# Fitting a minibinder to a bacterial macro domain

The binder covers a patch of a bacterial macro domain-containing protein where loops and a short strand meet neighbouring helices. The surface mixes exposed backbone, nonpolar side chains and charged residues.

Target sequence: MPEITFVRGDATTPQGKGPKIIAHVCNDIGGWGKGFVLALSRRLPEPERAYRAWHRDRAHNDFGLGALQLVPVGPRTWVANMVGQRGTRTGGKGVPVRYEAIDTALAGLADRALELRASVHMPRIGCGLAGGTWSRVEPLVTGRLAARGIAVTVYDLGDHAGNGAGGPDRVGA

Starting binder, a helical design of 64 residues: DLEEFAEFMLELRRAFRRYKETGDEEDRREMERFRRRLERLKEENPNNPWIQVKFKVAERMLSR

The two are predicted to dock like this:
């Protein structure tokens, strides 16, 4: 069975050699103000800049639920902005997470990872402020990435997350 | 409303991906059904620039 590697650490400084994609979930309203994106911006300014431009010009591009934007942040390192949540707050349609949008974005991510021969590195996407659960997300990551032979590492922060990634809620304990 | 439009566009994107992955005639027909629904939304909302532009984006995607 293909497996996801789980480590304690910071997804914004991914481990291992070779090309790497740091993947995370964005909202569909242009917000970049809470959670993992703040940790990302402290280290890598390009993803926020690209995301804001992508959303600002959305009338003329593919921005929307299920879309993927791949942002170069180094010679062999990219960040994938995946639009996987509706807004940022629980509303009449429930929590922000949209599992079908995450599934669609992960399918596109797989294509890009195979093209680049890149490993994928992520927090527990969709789970924190987006209101999802890892039990619903993990099968999508397994099915779209790991099952296609893509190395995937998921990073959990310790009990006292400092200037590291602001990730989804931890699962377990 | 805007939330329903966002969900509709996701469904169109998913249908497009299925067709690109399979090449099946049934998947092509499903993709075309969503495109025709988008055309109706364009006609019903002539003064909504978001819908007008997104129809063009969908047409470009479907012609690839």
């Amino acid at each position: 069975m293909p497996e996801i590697t789980f480590v304690r650490g910071d997804a914004t400084t991914p481990q291992g050699k070779g090309p790497k994609i740091i993947a995370h979930v964005c909202n569909d309203i242009g917000g970049w103000g809470k959670g993992f994106v703040l940790a990302l911006s402290r280290r890598l300014p390009e993803p926020e800049r690209a995301y804001r431009a992508w959303h600002r010009d959305r009338a003329h591009n593919d921005f929307g639920l299920g879309a993927l934007q791949l942002v170069p942040v180094g010679p062999r390192t990219w960040v994938a902005n995946m639009v996987g949540q509706r807004g940022t707050r629980t509303g009449g349609k429930g929590v922000p997470v949209r599992y079908e949008a995450i599934d669609t974005a992960l399918a596109g991510l797989a294509d890009r990872a195979l093209e680049l021969r890149a490993s994928v590195h992520m927090p527990r996407i969709g789970c924190g402020l987006a209101g999802g659960t890892w039990s619903r997300v993990e099968p999508l990551v397994t099915g779209r990435l790991a099952a296609r032979g893509i190395a995937v590492t998921v990073y959990d922060l310790g009990d006292h997350a400092g200037n590291g990634a602001g990730g989804p809620d931890r699962v377990g304990a | 409303d805007l939330e329903e439009f966002a969900e509709f566009m996701l469904e169109l994107r998913r249908a497009f991906r299925r067709y690109k992955e399979t090449g099946d005639e049934e998947d092509r027909r499903e993709m075309e059904r969503f495109r025709r629904r988008l055309e109706r939304l364009k006609e019903e909302n002539p003064n909504n620039p978001w819908i007008q532009v997104k129809f063009k984006v969908a047409e470009r995607m479907l012609s690839r």

All structures and binding changes here are predictions, not measurements. Each trial makes replacements in the best binder so far, called the reference.

## Trial 1

Are p.Leu2Asp, p.Leu10Phe and p.Val57Leu bad news for binding?

Result: Yes, predicted binding is far worse. In the reference, Leu10 on helix 1 rests against target Leu65, Glu100 and Ala101, while the binder's Leu2 and Val57 only graze the surface. The variant has no reliable pose to reveal the cause, and the reference stays.

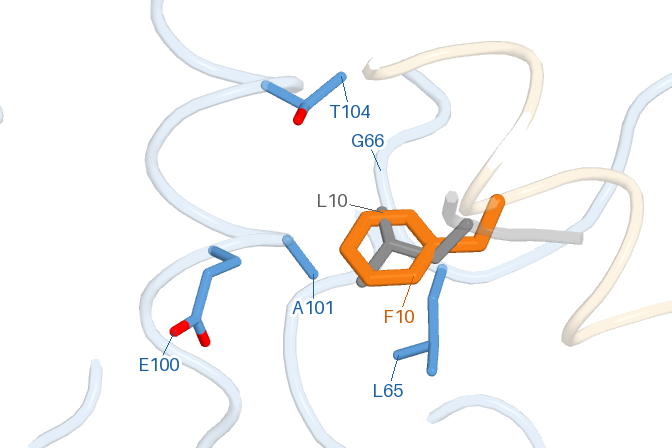
p.Leu10Phe (old side chain gray, new orange) beside target Leu65, Glu100 and Ala101 (blue). The close-ups each come from a single predicted structure, whose polar contacts are dashed; only those that persist from model to model count as bonds in the text.

## Trial 2

Do p.Arg17Met, p.Lys54Val and p.Arg60His improve or worsen binding?

Result: They greatly worsen predicted binding and are dropped. Arg17 ordinarily pairs with target Asp111, and Lys54 on binder helix 3 hydrogen-bonds to the backbone of target Arg58, Asn61 and Phe63. Methionine and valine side chains can do neither, which may explain why no convincing pose emerges.

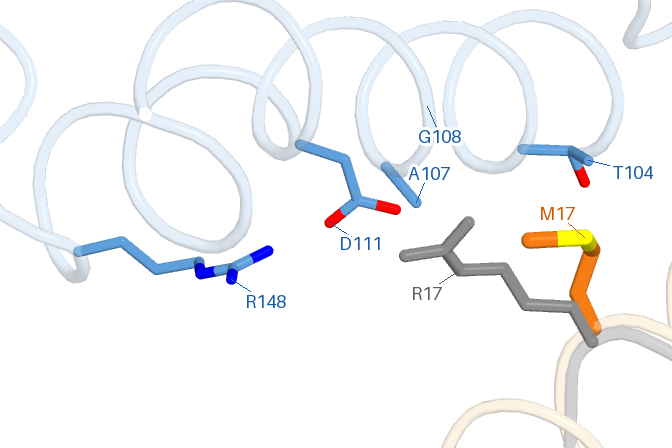
p.Arg17Met, overlaid on the reference pose, near target Ala107 and Asp111.

## Trial 3

Would p.Glu11Leu, p.Arg13Lys and p.Arg14Leu make any difference to binding?

Result: Yes, it is computed to be much weaker. In the reference, Arg13 hydrogen-bonds to the backbone of target Asp62 and Leu65, and binder Arg14 pairs with target Asp103. Lysine lacks arginine's broad hydrogen-bonding head and leucine is uncharged, plausibly undoing these links. The pose becomes uncertain, and nothing is kept.

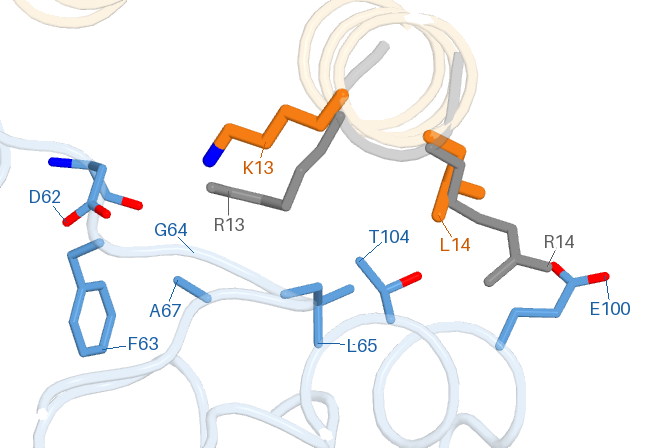
p.Arg13Lys and p.Arg14Leu, overlaid on the reference pose, near target Asp62, Leu65 and Glu100.

## Trial 4

Do p.Ala6Tyr, p.Leu10Trp and p.Glu11Lys harm binding?

Result: Yes, severely in the prediction, so the reference stands. Ala6 originally sits against target Arg86, and binder Leu10 against target Leu65. Large rings at both positions might crowd helix 1, though no dependable pose confirms this.

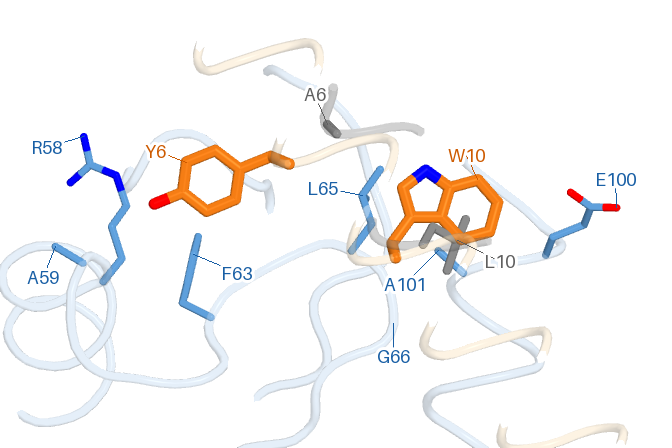
p.Leu10Trp and p.Ala6Tyr with target Phe63, Leu65 and Ala101.

## Trial 5

Is binding better or worse with p.Glu3Thr, p.Arg14Tyr and p.Trp50Tyr?

Result: Far worse, as modelled, and the set is discarded. It removes an acid beside target Arg86 and Lys93, the charge that pairs with target Asp103, and the tryptophan against target Arg58. With no settled pose, these losses cannot be separated.

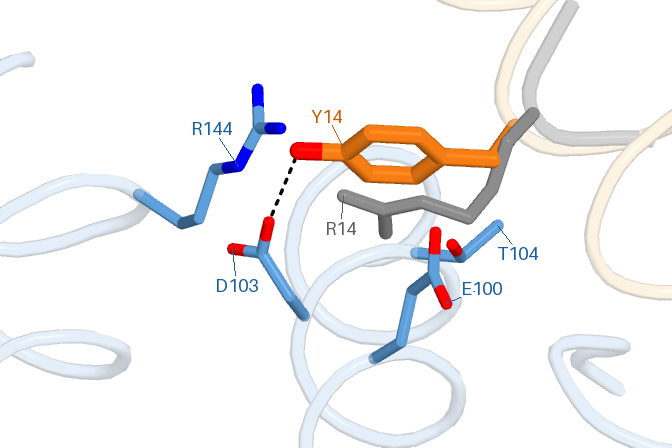
p.Arg14Tyr near target Glu100, Asp103 and Thr104.

## Trial 6

Would p.Leu10Trp, p.Arg13Tyr and p.Trp50Arg change binding?

Result: Yes, predicted binding falls sharply, and the reference remains. The variant cannot be placed reliably. Tyrosine probably cannot reproduce Arg13's bonds to the target backbone, Trp10 may be too bulky, and Arg50 could repel target Arg58.

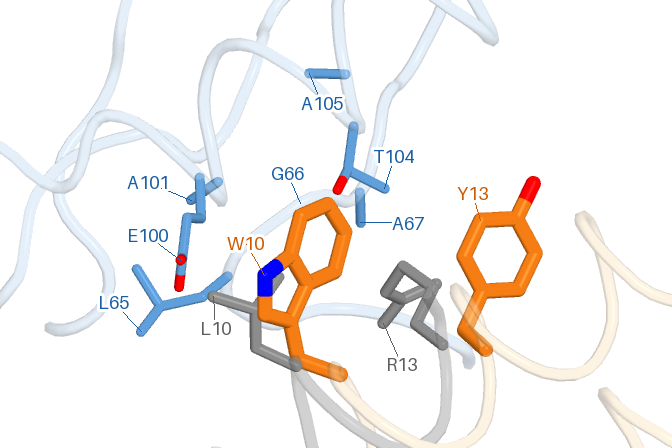
p.Arg13Tyr and p.Leu10Trp, overlaid on the reference pose, near target Leu65, Ala67 and Thr104.

## Trial 7

Are p.Glu7Asp, p.Leu10Phe and p.Trp50Tyr bad news for binding?

Result: No, predicted binding is far better, and this becomes the reference. Phe10 keeps leucine's contacts and also reaches target Gly66, whose lack of a side chain may leave room for a flat ring. Asp7 trades a salt bridge with target Arg98 for bridges with target Arg86 and Lys93. Tyr50 lies against target Arg58 and Ala59, and binder Lys54 now meets that alanine too.

In exchange, Ala6 leaves target Arg86, and binder Arg14 loses its links to target Asp103 and the Glu100 backbone. Phe10 and Tyr50 each appear in earlier losing binders, so the combination seems to matter.

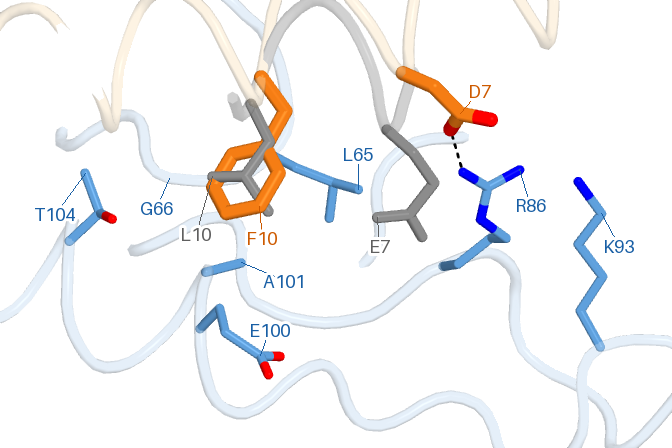
p.Leu10Phe and p.Glu7Asp with target Leu65, Gly66, Arg86 and Lys93.

## Trial 8

Do p.Arg13Lys, p.Arg14His and p.Lys54Ser strengthen or weaken binding?

Result: They weaken computed binding greatly and are not kept. Arg13 and Lys54 grip the same stretch of target backbone from different helices, while Arg14 leans on target Glu100. Serine is probably too short to substitute for lysine, and disturbing both grips may explain the lack of a clear pose.

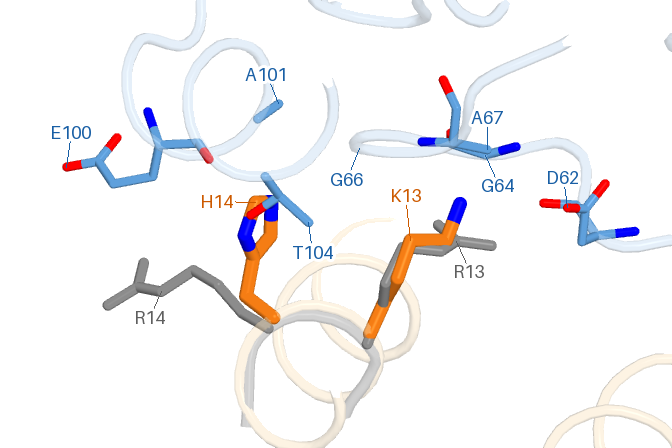
p.Arg13Lys and p.Arg14His, overlaid on the reference pose, near target Asp62, Glu100 and Thr104.

## Trial 9

Would binding differ with p.Met9Phe, p.Phe10Ala and p.Val53His?

Result: Yes, it is expected to be much weaker, so the reference holds. Alanine likely leaves a gap where Phe10 covers target Leu65 and Gly66, and histidine may crowd target Ala59 and His60. The binder's Met9 has no lasting contact to lose. No trustworthy pose tests these ideas.

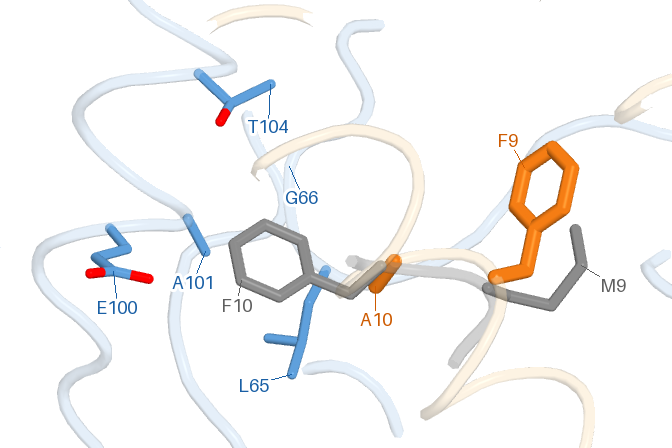
p.Phe10Ala and p.Met9Phe with target Leu65, Gly66 and Ala101.

## Trial 10

Do p.Asp7Leu, p.Arg13Glu and p.Lys54Glu hurt binding?

Result: Yes, the predicted loss is large, and they are dropped. Leucine cannot form Asp7's salt bridges. Backbone carbonyls need hydrogen-bond donors, which glutamate side chains lack, a likely reason the binder finds no definite pose.

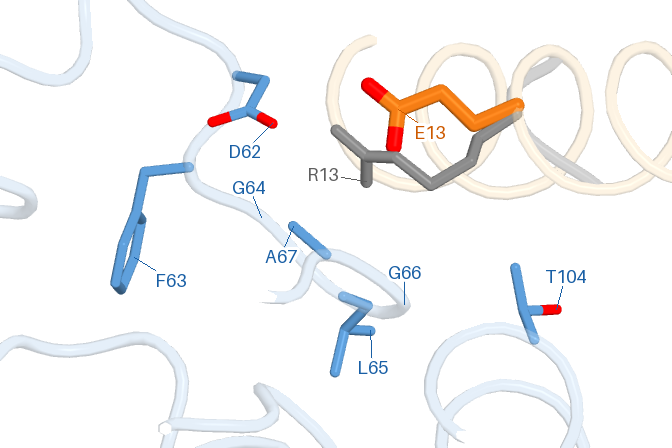
p.Arg13Glu, overlaid on the reference pose, near target Asp62 and Leu65.

## Trial 11

Do p.Phe10Leu, p.Phe16Lys and p.Glu21Leu improve or worsen binding?

Result: They worsen modelled binding substantially, leaving the reference unchanged. Leu10 no longer reaches target Gly66, and position 21 loses a salt bridge with target Arg144. The binder's Arg14 regains its earlier polar links, apparently without compensating. Position 16 has no stable target contact either way, though lysine could disturb the binder's own packing.

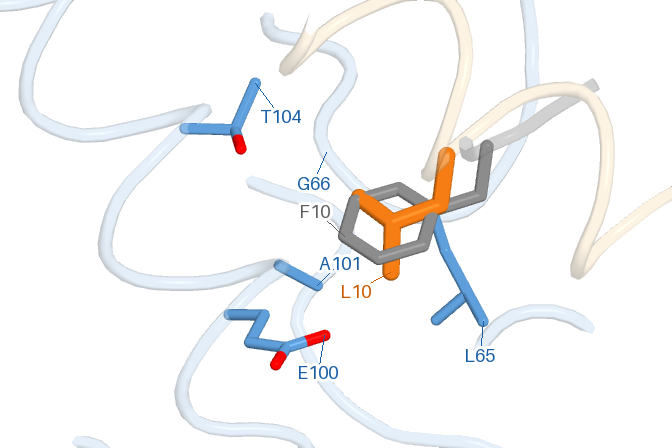
p.Phe10Leu beside target Leu65, Gly66 and Ala101.

## Trial 12

Would p.Met9Phe, p.Lys20Arg and p.Val53Gly alter binding?

Result: Yes, it is predicted to be stronger, and all three enter the reference. Gly53 gives up most of valine's packing against target Ala59 and His60, while binder Lys54 gains a backbone-to-backbone hydrogen bond with target Ala59. Removing the side chain may let helix 3 settle closer. Phe9 only brushes target Asp62 and binder Arg20 makes no steady contact, but either could contribute indirectly.

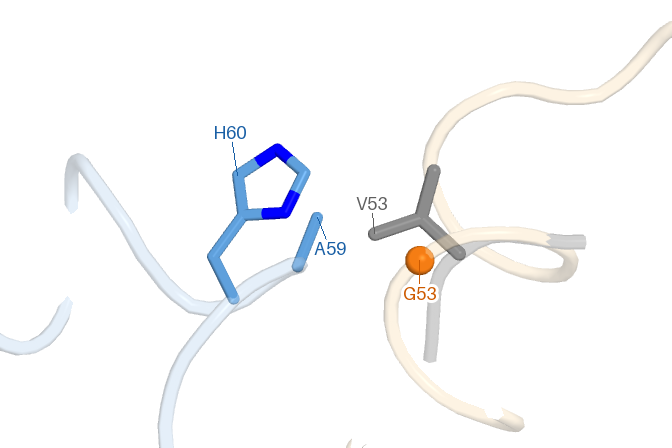
p.Val53Gly beside target Ala59 and His60.

## Trial 13

Are p.Asp24Glu, p.Asp27Phe and p.Pro49Asp bad for binding?

Result: No, they are predicted to be about neutral, and the reference stays. Positions 24, in a loop, and 27, on helix 2, make no sustained target contact, and position 49 merely skims target Ala59 before and after. The binder's Arg18 gains a salt bridge with target Asp103, perhaps offset by its approach to target Arg144.

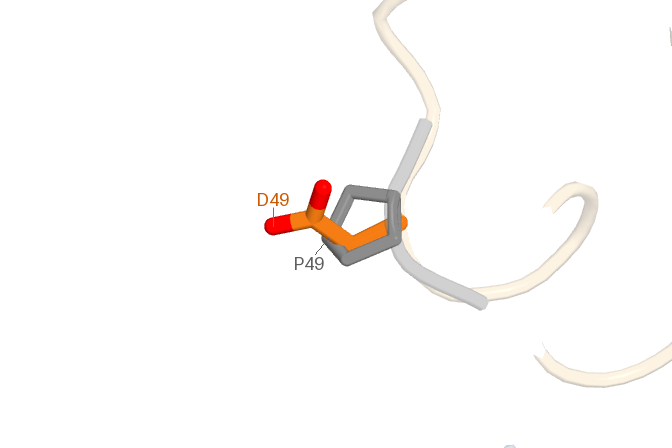
p.Pro49Asp, with no target residue close enough to draw.

## Trial 14

Is binding better or worse with p.Arg17Thr, p.Glu21Leu and p.Lys56Glu?

Result: Neither; computed binding is about the same, and they are not adopted. Salt bridges to target Asp111 and Arg144 disappear, but so does Arg17's possible repulsion from target Arg144 and Arg148. New packing of binder Thr17 on target Thr104, and binder Val57 on target Asp62, may also compensate. Position 56 stays out of steady contact.

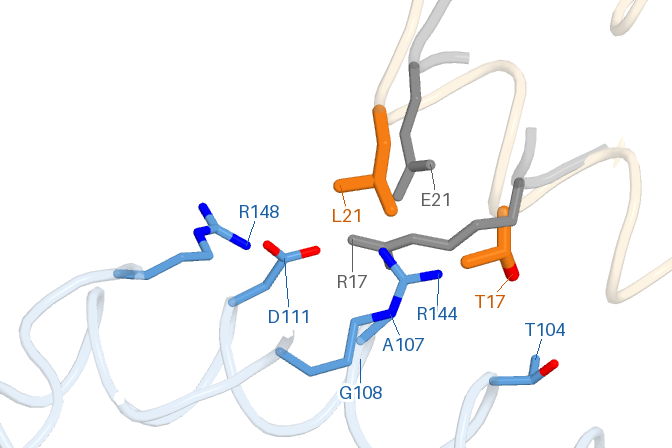
p.Arg17Thr and p.Glu21Leu with target Thr104, Asp111 and Arg144.

## Trial 15

Would p.Phe10Gly, p.Arg17Gln and p.Lys54Ser change binding?

Result: Yes, predicted binding is far weaker, and the set is rejected. No secure pose remains. Since Arg17 is replaceable in trial 14, the likelier causes are losing Phe10's ring and Lys54's reach to the target loop.

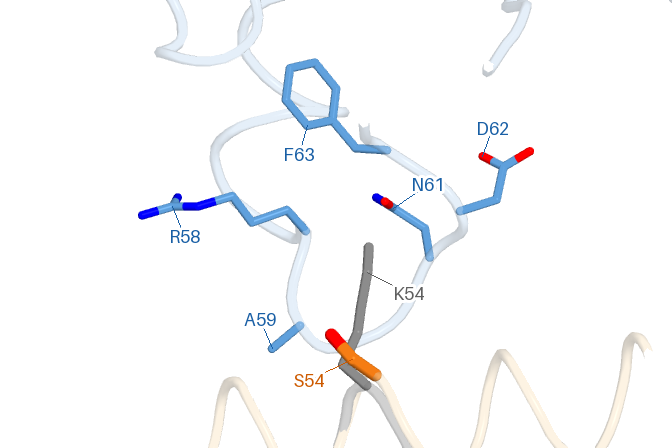
p.Lys54Ser, overlaid on the reference pose, near target Arg58, Asn61 and Phe63.

## Trial 16

Are p.Glu3Thr, p.Arg13Glu and p.Lys54Arg bad news for binding?

Result: Yes, very bad in the prediction, so the reference stands. Threonine cannot keep Glu3's salt bridges with target Arg86 and Lys93, and binder Glu13 would bring an acid toward target Asp62. The pose is unresolved, and whether arginine alone could replace Lys54 remains open.

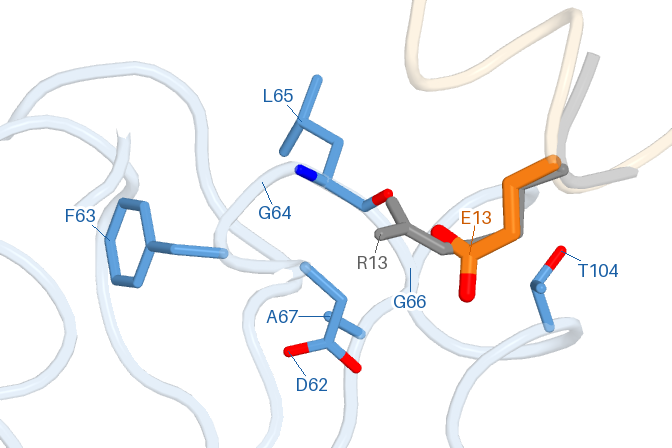
p.Arg13Glu, overlaid on the reference pose, near target Asp62, Leu65 and Gly66.

## Trial 17

Do p.Glu3Asp, p.Phe10Met and p.Arg17Asn help or hinder binding?

Result: They greatly hinder predicted binding and are dropped. Asp3 preserves its predecessor's salt bridges, but Asn17 loses target Ala107 and Asp111. The binder's Met10, like leucine, misses target Gly66, again suggesting that the ring matters more than the polar links binder Arg14 recovers.

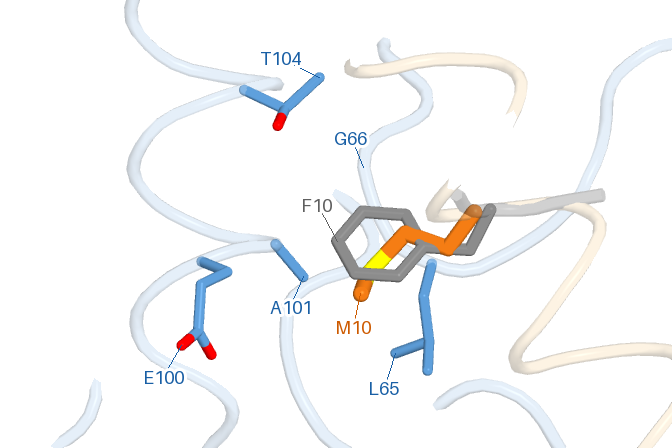
p.Phe10Met beside target Leu65, Gly66 and Ala101.

## What this target wants

The best design comes from trial 12 and is predicted to bind far better than the start. It carries p.Glu7Asp, p.Met9Phe, p.Leu10Phe, p.Lys20Arg, p.Trp50Tyr and p.Val53Gly.

Final sequence: DLEEFADFFFELRRAFRRYRETGDEEDRREMERFRRRLERLKEENPNNPYIQGKFKVAERMLSR

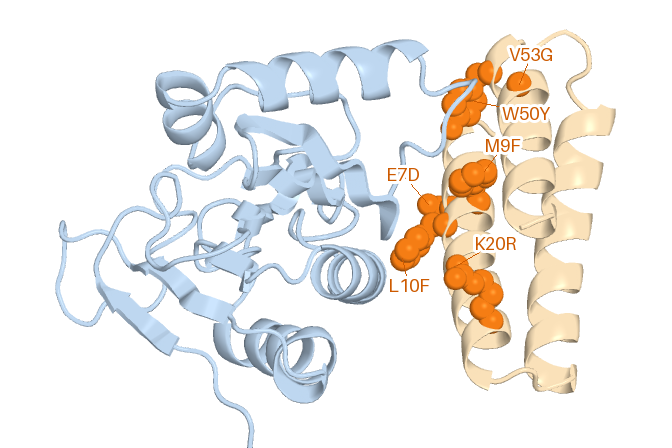
The final complex, with the target pale blue, the binder pale orange and changed side chains as orange spheres.

The predictions favor phenylalanine at binder position 10, covering target Leu65, Gly66, Glu100 and Ala101. They also favor long, positive hydrogen-bond donors, Arg13 and Lys54, directed at the target's loop backbone. Around these sit acids at 3 and 7 facing target Arg86 and Lys93, arginine at 14 against target Glu100, and tyrosine at 50 and glycine at 53 beside target Ala59. The salt bridges from binder positions 17 and 21 appear negotiable.

Because replacements always come in groups, each preference is an inference. On that basis, the predictions argue against small residues, aliphatic chains or tryptophan at position 10, and against shortening or reversing the charge of Arg13 and Lys54.